# Redesigning a minibinder against an inhibitor of cysteine peptidase

The target is the inhibitor of cysteine peptidase from Methylopila.

Target sequence: MRNAAVSGLLAVAMAVATTGGACATDRIGARAKGVALSEAEAGRTIRLPAGVTSTLRLKTNPSTGYGWEVAQARNLAVKRPFGTVRNSRTSPGLVGAPETALIAITPRVKGPASLRLVYKRPWEKTVDRTLDFAFVAE

Starting binder sequence: MSSDPPFKIAIVEKGGKKYSVYVAYSEDGRAYAYVLDENRKPIGFLSLPAELVRKNRRRAIRRINRFLRRKGLKPIKEYVEERV

The two are predicted to dock like this:
Amino acid sequence: MRNAAVSGLLAVAMAVATTGGACATDRIGARAKGVALSEAEAGRTIRLPAGVTSTLRLKTNPSTGYGWEVAQARNLAVKRPFGTVRNSRTSPGLVGAPETALIAITPRVKGPASLRLVYKRPWEKTVDRTLDFAFVAE
Amino acid sequence: MSSDPPFKIAIVEKGGKKYSVYVAYSEDGRAYAYVLDENRKPIGFLSLPAELVRKNRRRAIRRINRFLRRKGLKPIKEYVEERV
Repeated sequence: MRNAAVSGLLAVAMAVATTGGACATDRIGARAKGVALSEAEAGRTIRLPAGVTSTLRLKTNPSTGYGWEVAQARNLAVKRPFGTVRNSRTSPGLVGAPETALIAITPRVKGPASLRLVYKRPWEKTVDRTLDFAFVAE
Repeated sequence: MSSDPPFKIAIVEKGGKKYSVYVAYSEDGRAYAYVLDENRKPIGFLSLPAELVRKNRRRAIRRINRFLRRKGLKPIKEYVEERV
């Protein structure tokens, strides 16, 4: 019977020590890692690590002259030029194949951040699409 | 690097009509050479690397002139950068 009491004490001590220290360290490490974003995150509030680069991936087709442009950015550094990658699964030799825009964003300070992107030709005023992203930098 | 407004680089001719050739930079590292008729209607465009346009004007103009020839337009003889 006395051996069961020792087991109970051990469980309490181990749970407290591991929960406090490990959780804090894991959360800090996780927040240091950038977030992968897509158009699916538009219109929702997304948490980002402040001072850490996150990457937004958007469909684009530059063969049409259309591309993403930053219409508004608040509390964000936006790396230019945007990266692009071709979709390797597009049929070979297909002229004008779709691509993916890679937009690197970094919140400057903790607090609210936002990004408005427009899909347009740089020589036209007409906008085909608008995407609005809302962030909280922590 | 990429937020520059579009600029005119030349006026070229076809059949006695004048066309304006412009360059616009895109935020994805491309430049577009585009051609407007006298009514400012676009008749075509060519995609180029922005670095080519910025750093190797002669080669950029050669590629633009190949594109202009396919449109039946006279080549650019004198590059003149005019901001608008």

Every structure and every effect on binding described here is a computed prediction, not a measurement.

## The binder's Glu27 loop and the strands that follow it

Round 1 makes two binder mutations, Glu27→Asp and Tyr34→Gly. Glu27, in a loop, touches target Glu69, Arg80 and Phe82, forms a salt bridge with Arg80, and hydrogen-bonds to the target backbone at Val70 and Phe82. Tyr34, on strand 3, rests against target Trp123. The pair is predicted to destabilize the complex severely, so the starting design remains the incumbent, the best design so far. Asp27 keeps the polar links but leaves Glu69, while Gly34 makes no lasting target contact. Glycine may both uncover Trp123 and loosen the strand, though the two mutations cannot be separated here.

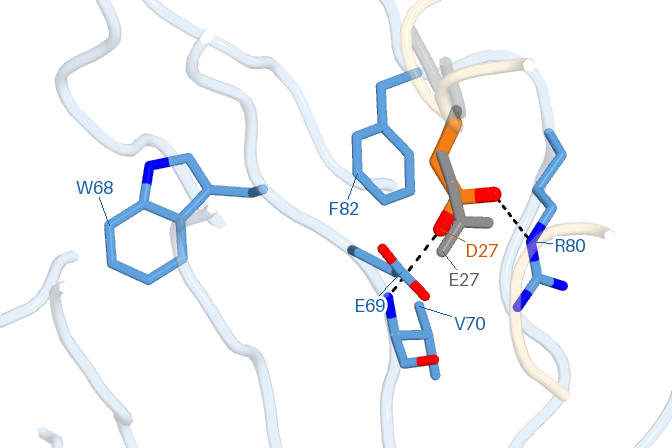
Glu27→Asp, with the old side chain in gray, the new one in orange, and target Trp68, Glu69, Val70, Arg80 and Phe82 in blue. The close-ups each come from a single predicted structure, whose polar contacts are dashed; the description keeps to bonds found in a majority of the models.

Round 2 tries Asp28→Lys in the same loop, where the aspartate only grazes target Pro62, Pro81, Phe82 and Thr84. The mutant is predicted to bind far worse and is dropped. Lys28 finds no steady partner, and the binder adopts a different pose. Faint contacts hardly explain so large an effect; the aspartate's charge, or its influence on loop shape, may be what matters.

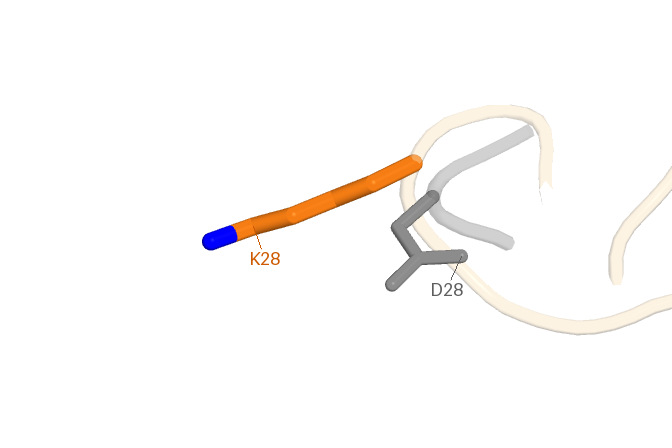
Asp28→Lys, with the old binder laid onto the new pose and no target residue near enough to draw.

Round 3 combines Arg30→Lys and Phe45→Tyr. Arg30, on strand 3, lies against target Pro62 and forms a salt bridge with target Glu99. Phe45, on strand 4, covers target Ser63, Thr64, Gly65 and Trp123. The combination seems to hurt predicted binding badly, and the incumbent stays. Tyr45 keeps the ring's contacts and adds hydrogen bonds to the backbone of Ser63, Thr64 and Gly65, but Lys30 loses the salt bridge and only brushes Pro62. Lysine preserves the charge, yet may lack the reach and broad bonding head of arginine. Either mutation could contribute to the loss.

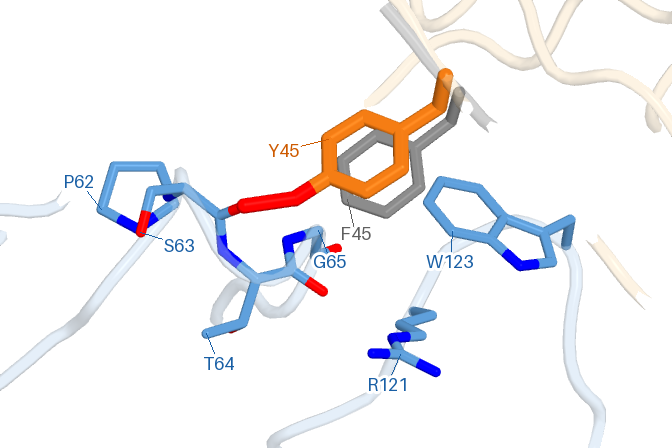
Phe45→Tyr beside target Pro62, Ser63, Thr64, Gly65, Arg121 and Trp123.

## The strands facing target Pro122 and Trp123

Round 4 makes Tyr34→Leu alone, replacing the ring that rests against target Trp123. The mutation is predicted to stabilize the complex, and this design becomes the incumbent. Leu34 still meets Trp123, so the partner is unchanged. A smaller nonpolar side chain plausibly fits the tryptophan more comfortably than tyrosine does.

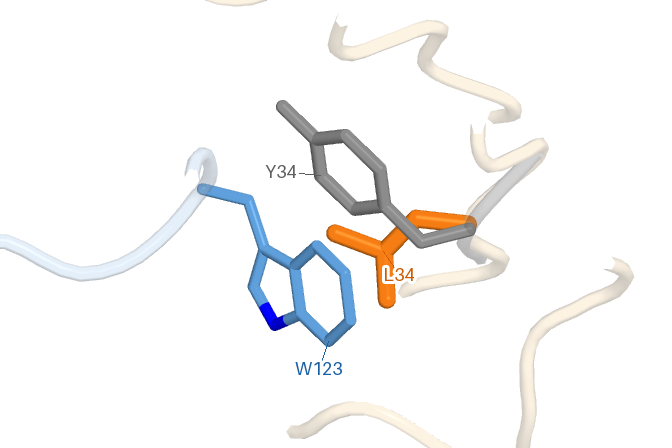
Tyr34→Leu next to target Trp123.

Round 5 changes strand 2 with Ala24→Met and Tyr25→Arg. In the incumbent, Ala24 sits against target Pro122 and Trp123, while Tyr25 skims Pro122. The mutant is expected to bind much worse and is set aside. Met24 keeps both partners, and Arg25 has none. Elsewhere, binder Pro6 loses target Trp123, and binder Arg30 loses its bridge to target Glu99. Extra bulk at position 24 may nudge the surfaces apart, although replacing the tyrosine could also disturb the sheet.

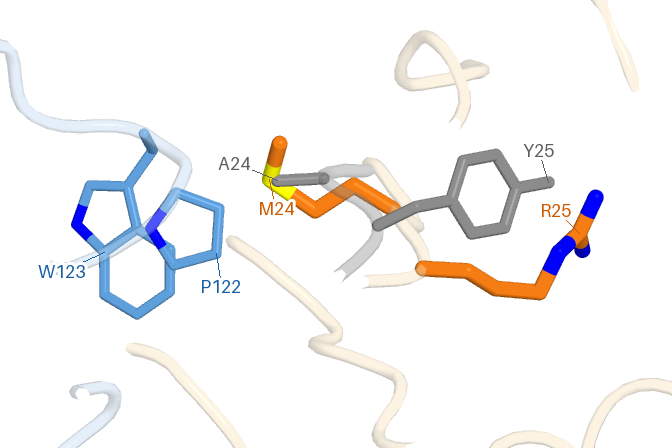
Ala24→Met and Tyr25→Arg with target Pro122 and Trp123.

Round 6 pairs Leu34→Pro with Leu46→Ile. Leu34 touches target Trp123, whereas Leu46, on strand 4, has no consistent target contact. The pair seems to help predicted binding, and both mutations pass into the new incumbent. Pro34 stays against Trp123, Ile46 remains out of contact, and a close approach between the negative charges of binder Glu27 and target Glu69 disappears. Proline often disrupts strands, but its compact ring also stacks well on aromatic faces. That could explain the gain, though Ile46 may contribute through the binder's own fold.

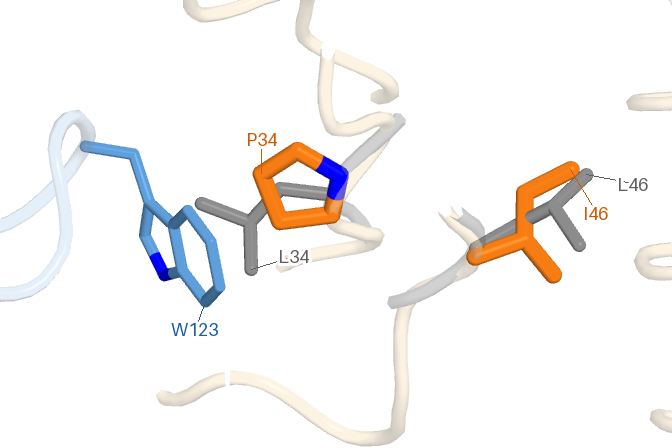
Leu34→Pro and Leu46→Ile with target Trp123, the old binder laid onto the new pose.

## The loop beside target Arg80, and the binder's tail

Round 7 makes Glu27→Asp and Asp28→Ser. Glu27 holds its salt bridge to target Arg80 and its hydrogen bonds to target Val70 and Phe82, while Asp28 lightly touches the neighbouring surface. The mutations are predicted to destabilize the complex and are not kept. Asp27 retains those links and adds a backbone hydrogen bond to target Glu69, but also brings its negative charge close to that glutamate. Ser28 grazes target Pro81 and Phe82, and binder Tyr32 loses its hydrogen bond to the backbone of target Pro62. Repulsion and the lost bond may together outweigh the new one.

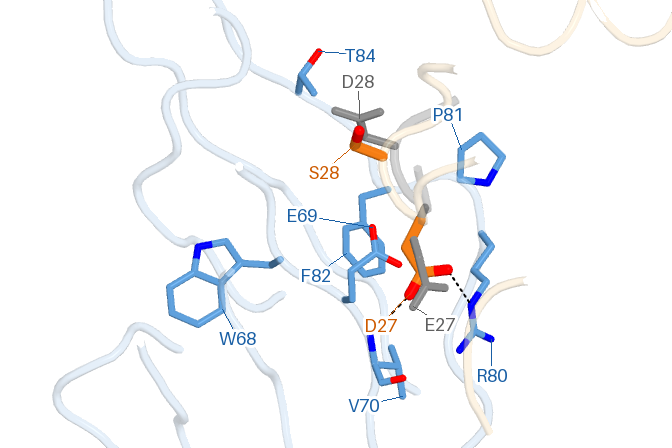
Glu27→Asp and Asp28→Ser among target residues including Glu69, Val70, Arg80, Pro81 and Phe82.

Round 8 moves to the binder's C-terminal tail with Glu81→Gly and Arg83→Glu. Neither original residue holds a contact with the target. The mutant is predicted to bind about as well as the incumbent, which stays. The replacements make no lasting contact either, suggesting that charge and flexibility here have little bearing on the interface.

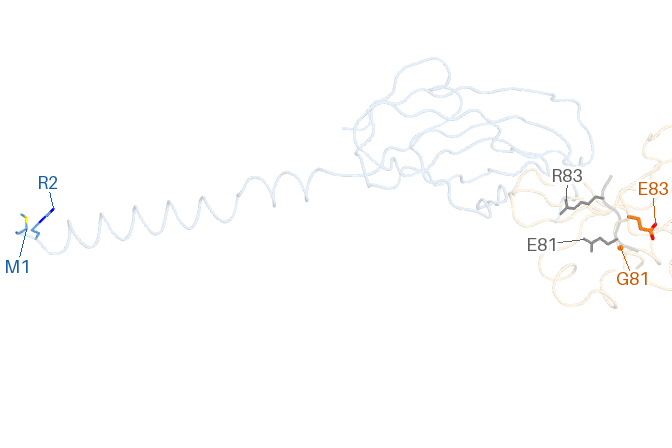
Binder mutations Glu81→Gly and Arg83→Glu with target Met1 and Arg2.

Round 9 couples Glu27→Arg with Glu81→Gly. Binder Glu27 is the salt-bridge partner of target Arg80, and binder Glu81 has no partner. The pair seems to hurt modelled binding greatly and is discarded. Arg27 still touches target Glu69, Arg80 and Phe82 and keeps the backbone link to Phe82, but the hydrogen bond to target Val70 is gone, and a positive charge now sits beside Arg80. Since Gly81 makes no contact and was tolerated in round 8, the charge reversal is the likelier cause.

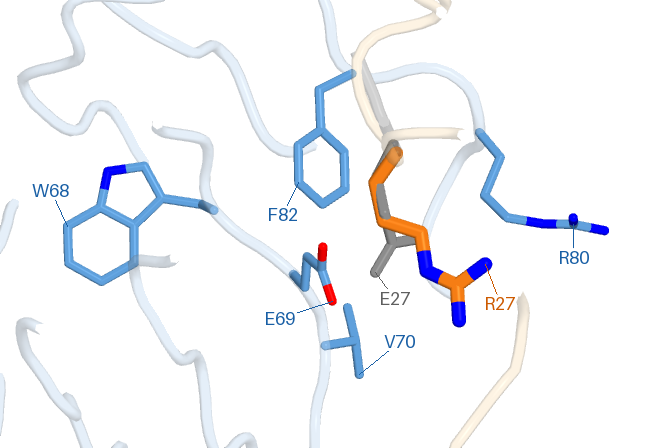
Glu27→Arg with target Trp68, Glu69, Val70, Arg80 and Phe82.

Round 10 tests Arg83→Glu by itself, at a tail position with no regular target partner. It is predicted to leave the complex essentially as stable as before, and it is not carried forward. Glu83 also stays out of contact. Binder Ser2 gains a hydrogen bond to the backbone of target Val70, which shows that an extra bond in a model need not bring a better prediction.

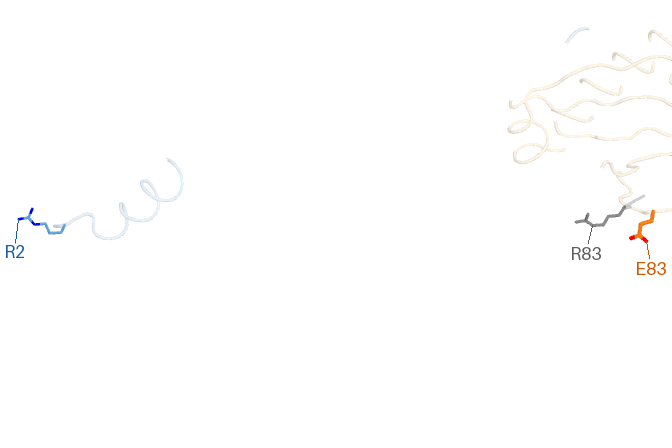
Arg83→Glu with target Arg2.

## The binder's sheet and its margins

Round 11 makes Asp28→Gln and Pro34→Ala. Asp28 brushes target Pro62, Pro81, Phe82 and Thr84, and Pro34 lies against target Trp123. The mutant is expected to bind worse, so the incumbent stands. Gln28 touches target Thr60, Gly67 and Phe82 and hydrogen-bonds to Thr60 and the backbone of target Trp68. Ala34 still reaches Trp123, but binder Glu27 again comes near the like charge of target Glu69. The new contacts apparently fail to repay some cost, perhaps that repulsion, the missing aspartate or alanine's smaller surface.

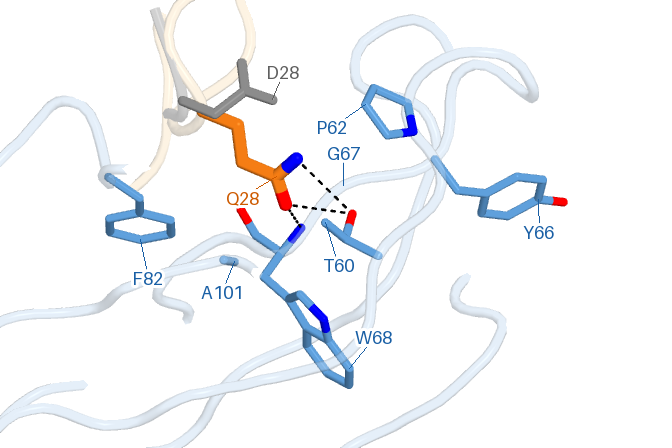
Asp28→Gln among target residues including Thr60, Gly67, Trp68 and Phe82.

Round 12 tries Pro34→Gln, at the contact with target Trp123, together with Glu81→Asp in the unengaged tail. The pair seems to hurt predicted binding and is dropped. Gln34 still touches Trp123, and Asp81 has no steady partner. Position 34 is the more probable source, since a flexible polar amide may suit the tryptophan less well than a rigid nonpolar ring.

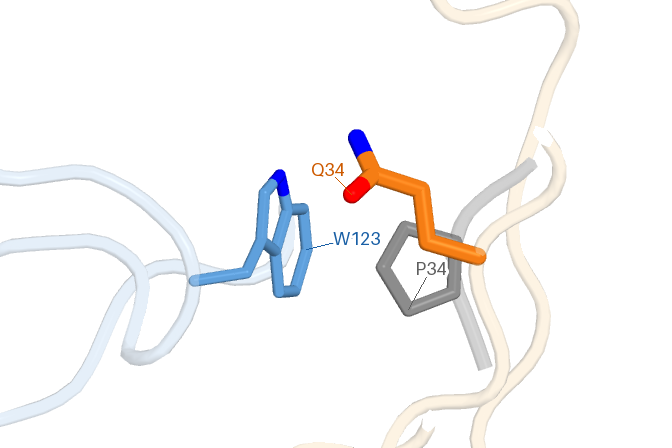
Pro34→Gln next to target Trp123.

Round 13 isolates Phe45→Tyr. In the incumbent, the phenylalanine lies across target Thr64, Gly65 and Trp123. The mutation is predicted to destabilize the complex, and Phe45 stays. Tyr45 hydrogen-bonds to the backbone of target Ser63 and Thr64, but keeps close packing only with Trp123. A hydroxyl must give up bonds to water to enter an interface, and its new bonds may not cover that cost. The tyrosine may therefore also have contributed in round 3.

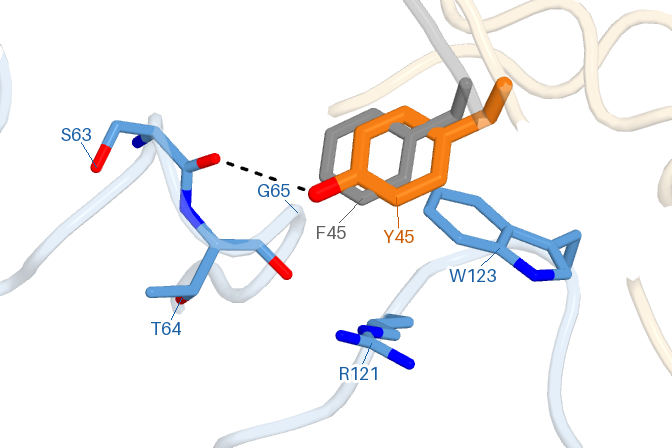
Phe45→Tyr with target Ser63, Thr64, Gly65, Arg121 and Trp123.

Round 14 makes Met1→Glu at the binder's N-terminus, where the methionine has only glancing contact with target Arg80. The mutant is predicted to bind much as before, and the incumbent is retained. Glu1 forms no lasting contact despite its complementary charge, perhaps because a chain end is too mobile to hold a salt bridge.

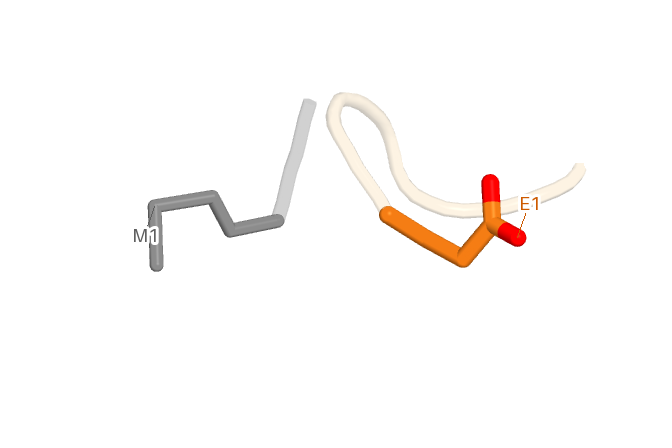
Binder Met1→Glu, with the old binder laid onto the new pose and no target residue near enough to draw.

Round 15 combines Pro5→Glu and Pro34→His. Pro5, in the N-terminal loop, has no steady partner, while Pro34 meets target Trp123. The combination seems to hurt computed binding severely and is rejected. Glu5 stays out of contact, His34 touches target Gly65 and Trp123, and the pose shifts. Binder Pro6, Tyr22 and Tyr32 gain contact with target Pro122, Trp123 and Pro62, respectively. However, binder Arg30 leaves Pro62, and Tyr32 loses both its hydrogen bond to Pro62 and its contact with Gly65. The larger histidine ring may push the sheet out of position, though an effect of Glu5 cannot be excluded.

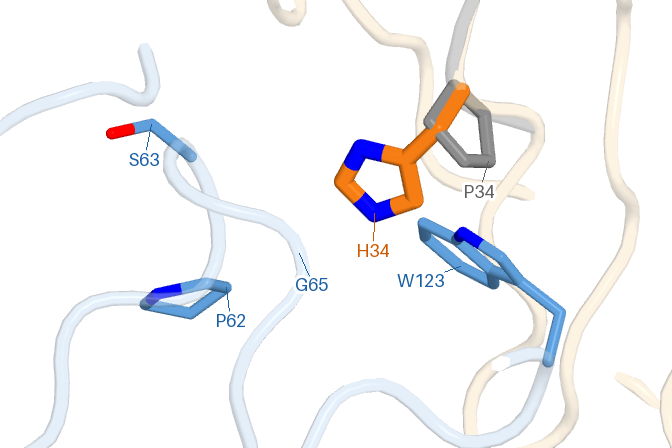
Pro34→His with target Pro62, Ser63, Gly65 and Trp123, the old binder laid onto the new pose.

Round 16 pairs Arg30→Asn with Phe45→Tyr. Arg30 touches target Pro62 and bridges to target Glu99, and Phe45 covers target Thr64, Gly65 and Trp123. The pair is predicted to destabilize the complex greatly, and neither mutation is kept. Tyr45 preserves those contacts and bonds to the target backbone from Ser63 to Gly65, but short, neutral Asn30 loses the bridge and scarcely reaches Pro62. The setback is larger than for Tyr45 alone, which suggests that Arg30 makes its own contribution.

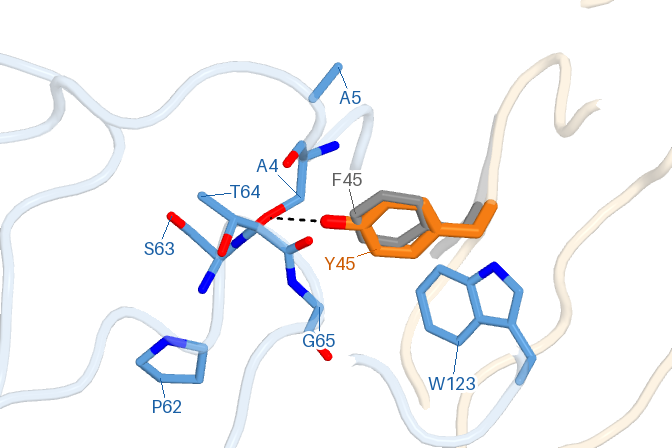
Phe45→Tyr among target residues including Pro62, Ser63, Thr64, Gly65 and Trp123.

Round 17 makes Glu51→Pro in the binder's first helix, where the glutamate has no sustained target contact. The mutant is expected to bind about the same, and the incumbent stays. Pro51 is likewise unengaged. Proline is often tolerated near the start of a helix, which may be the case here.

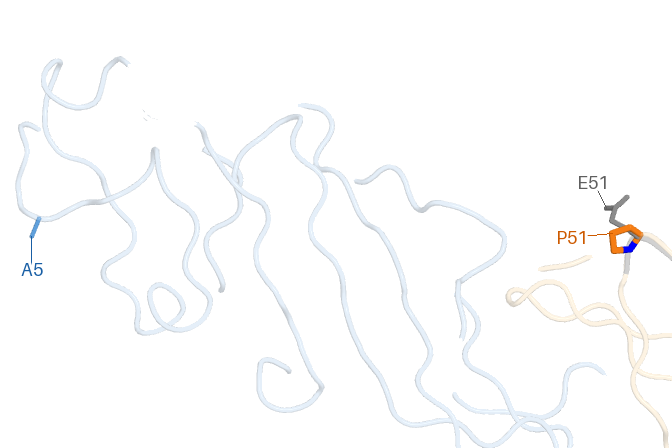
Glu51→Pro with target Ala5.

Round 18 tries Ala24→Ser and Asp28→Val. Ala24 sits against target Pro122 and Trp123, and Asp28 skims target Pro62, Pro81, Phe82 and Thr84. The pair seems to hurt predicted binding badly and is discarded. Ser24 keeps both partners, and Val28 settles against Phe82 and Thr84, so the contacts alone do not explain the result. A hydroxyl in a nonpolar spot, or the loss of the loop's aspartate, could be responsible.

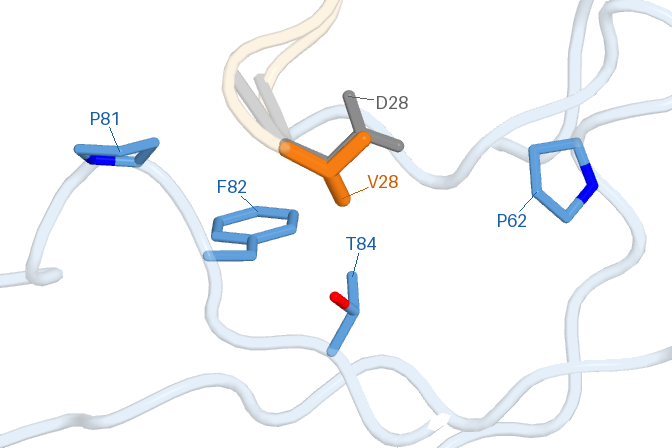
Asp28→Val with target Pro62, Pro81, Phe82 and Thr84.

## The interface as a whole

The best design overall is the incumbent from round 6, which differs from the start by Tyr34→Pro and Leu46→Ile. It is predicted to bind better than the starting design, and its interface is modelled with confidence.

Final binder sequence: MSSDPPFKIAIVEKGGKKYSVYVAYSEDGRAYAPVLDENRKPIGFISLPAELVRKNRRRAIRRINRFLRRKGLKPIKEYVEERV

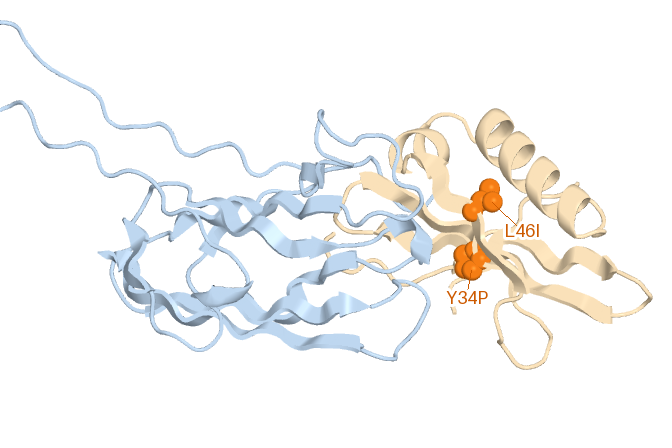
The whole final complex, with the target in pale blue, the binder in pale orange and the side chains that differ from the start as orange spheres.

The predictions favor a close, largely nonpolar fit around target Trp123, supplied by binder Pro6, Ala24, Tyr32, Pro34 and Phe45. Position 34 does best with a compact nonpolar side chain: leucine improves on tyrosine, and proline, introduced with Ile46, improves further. Designs with glycine, alanine, glutamine or histidine there fare worse, though each carries a second mutation. Phenylalanine is preferred to tyrosine at position 45, and alanine appears safest at 24, although that evidence also comes from paired mutations.

Beside this patch, the predictions favor three polar anchors on the binder: Glu27 for target Arg80 and the backbone of Val70 and Phe82, Arg30 for target Glu99 and Pro62, and Tyr32 for the backbone of target Pro62. They also favor keeping binder Asp28, despite its faint contacts, while the changes tried at binder positions 1, 51, 81 and 83 appear to matter little. They argue against placing a positive charge beside target Arg80, crowding target Glu69 with a negative one, shortening binder Arg30, or trading a snug nonpolar fit for extra hydrogen bonds.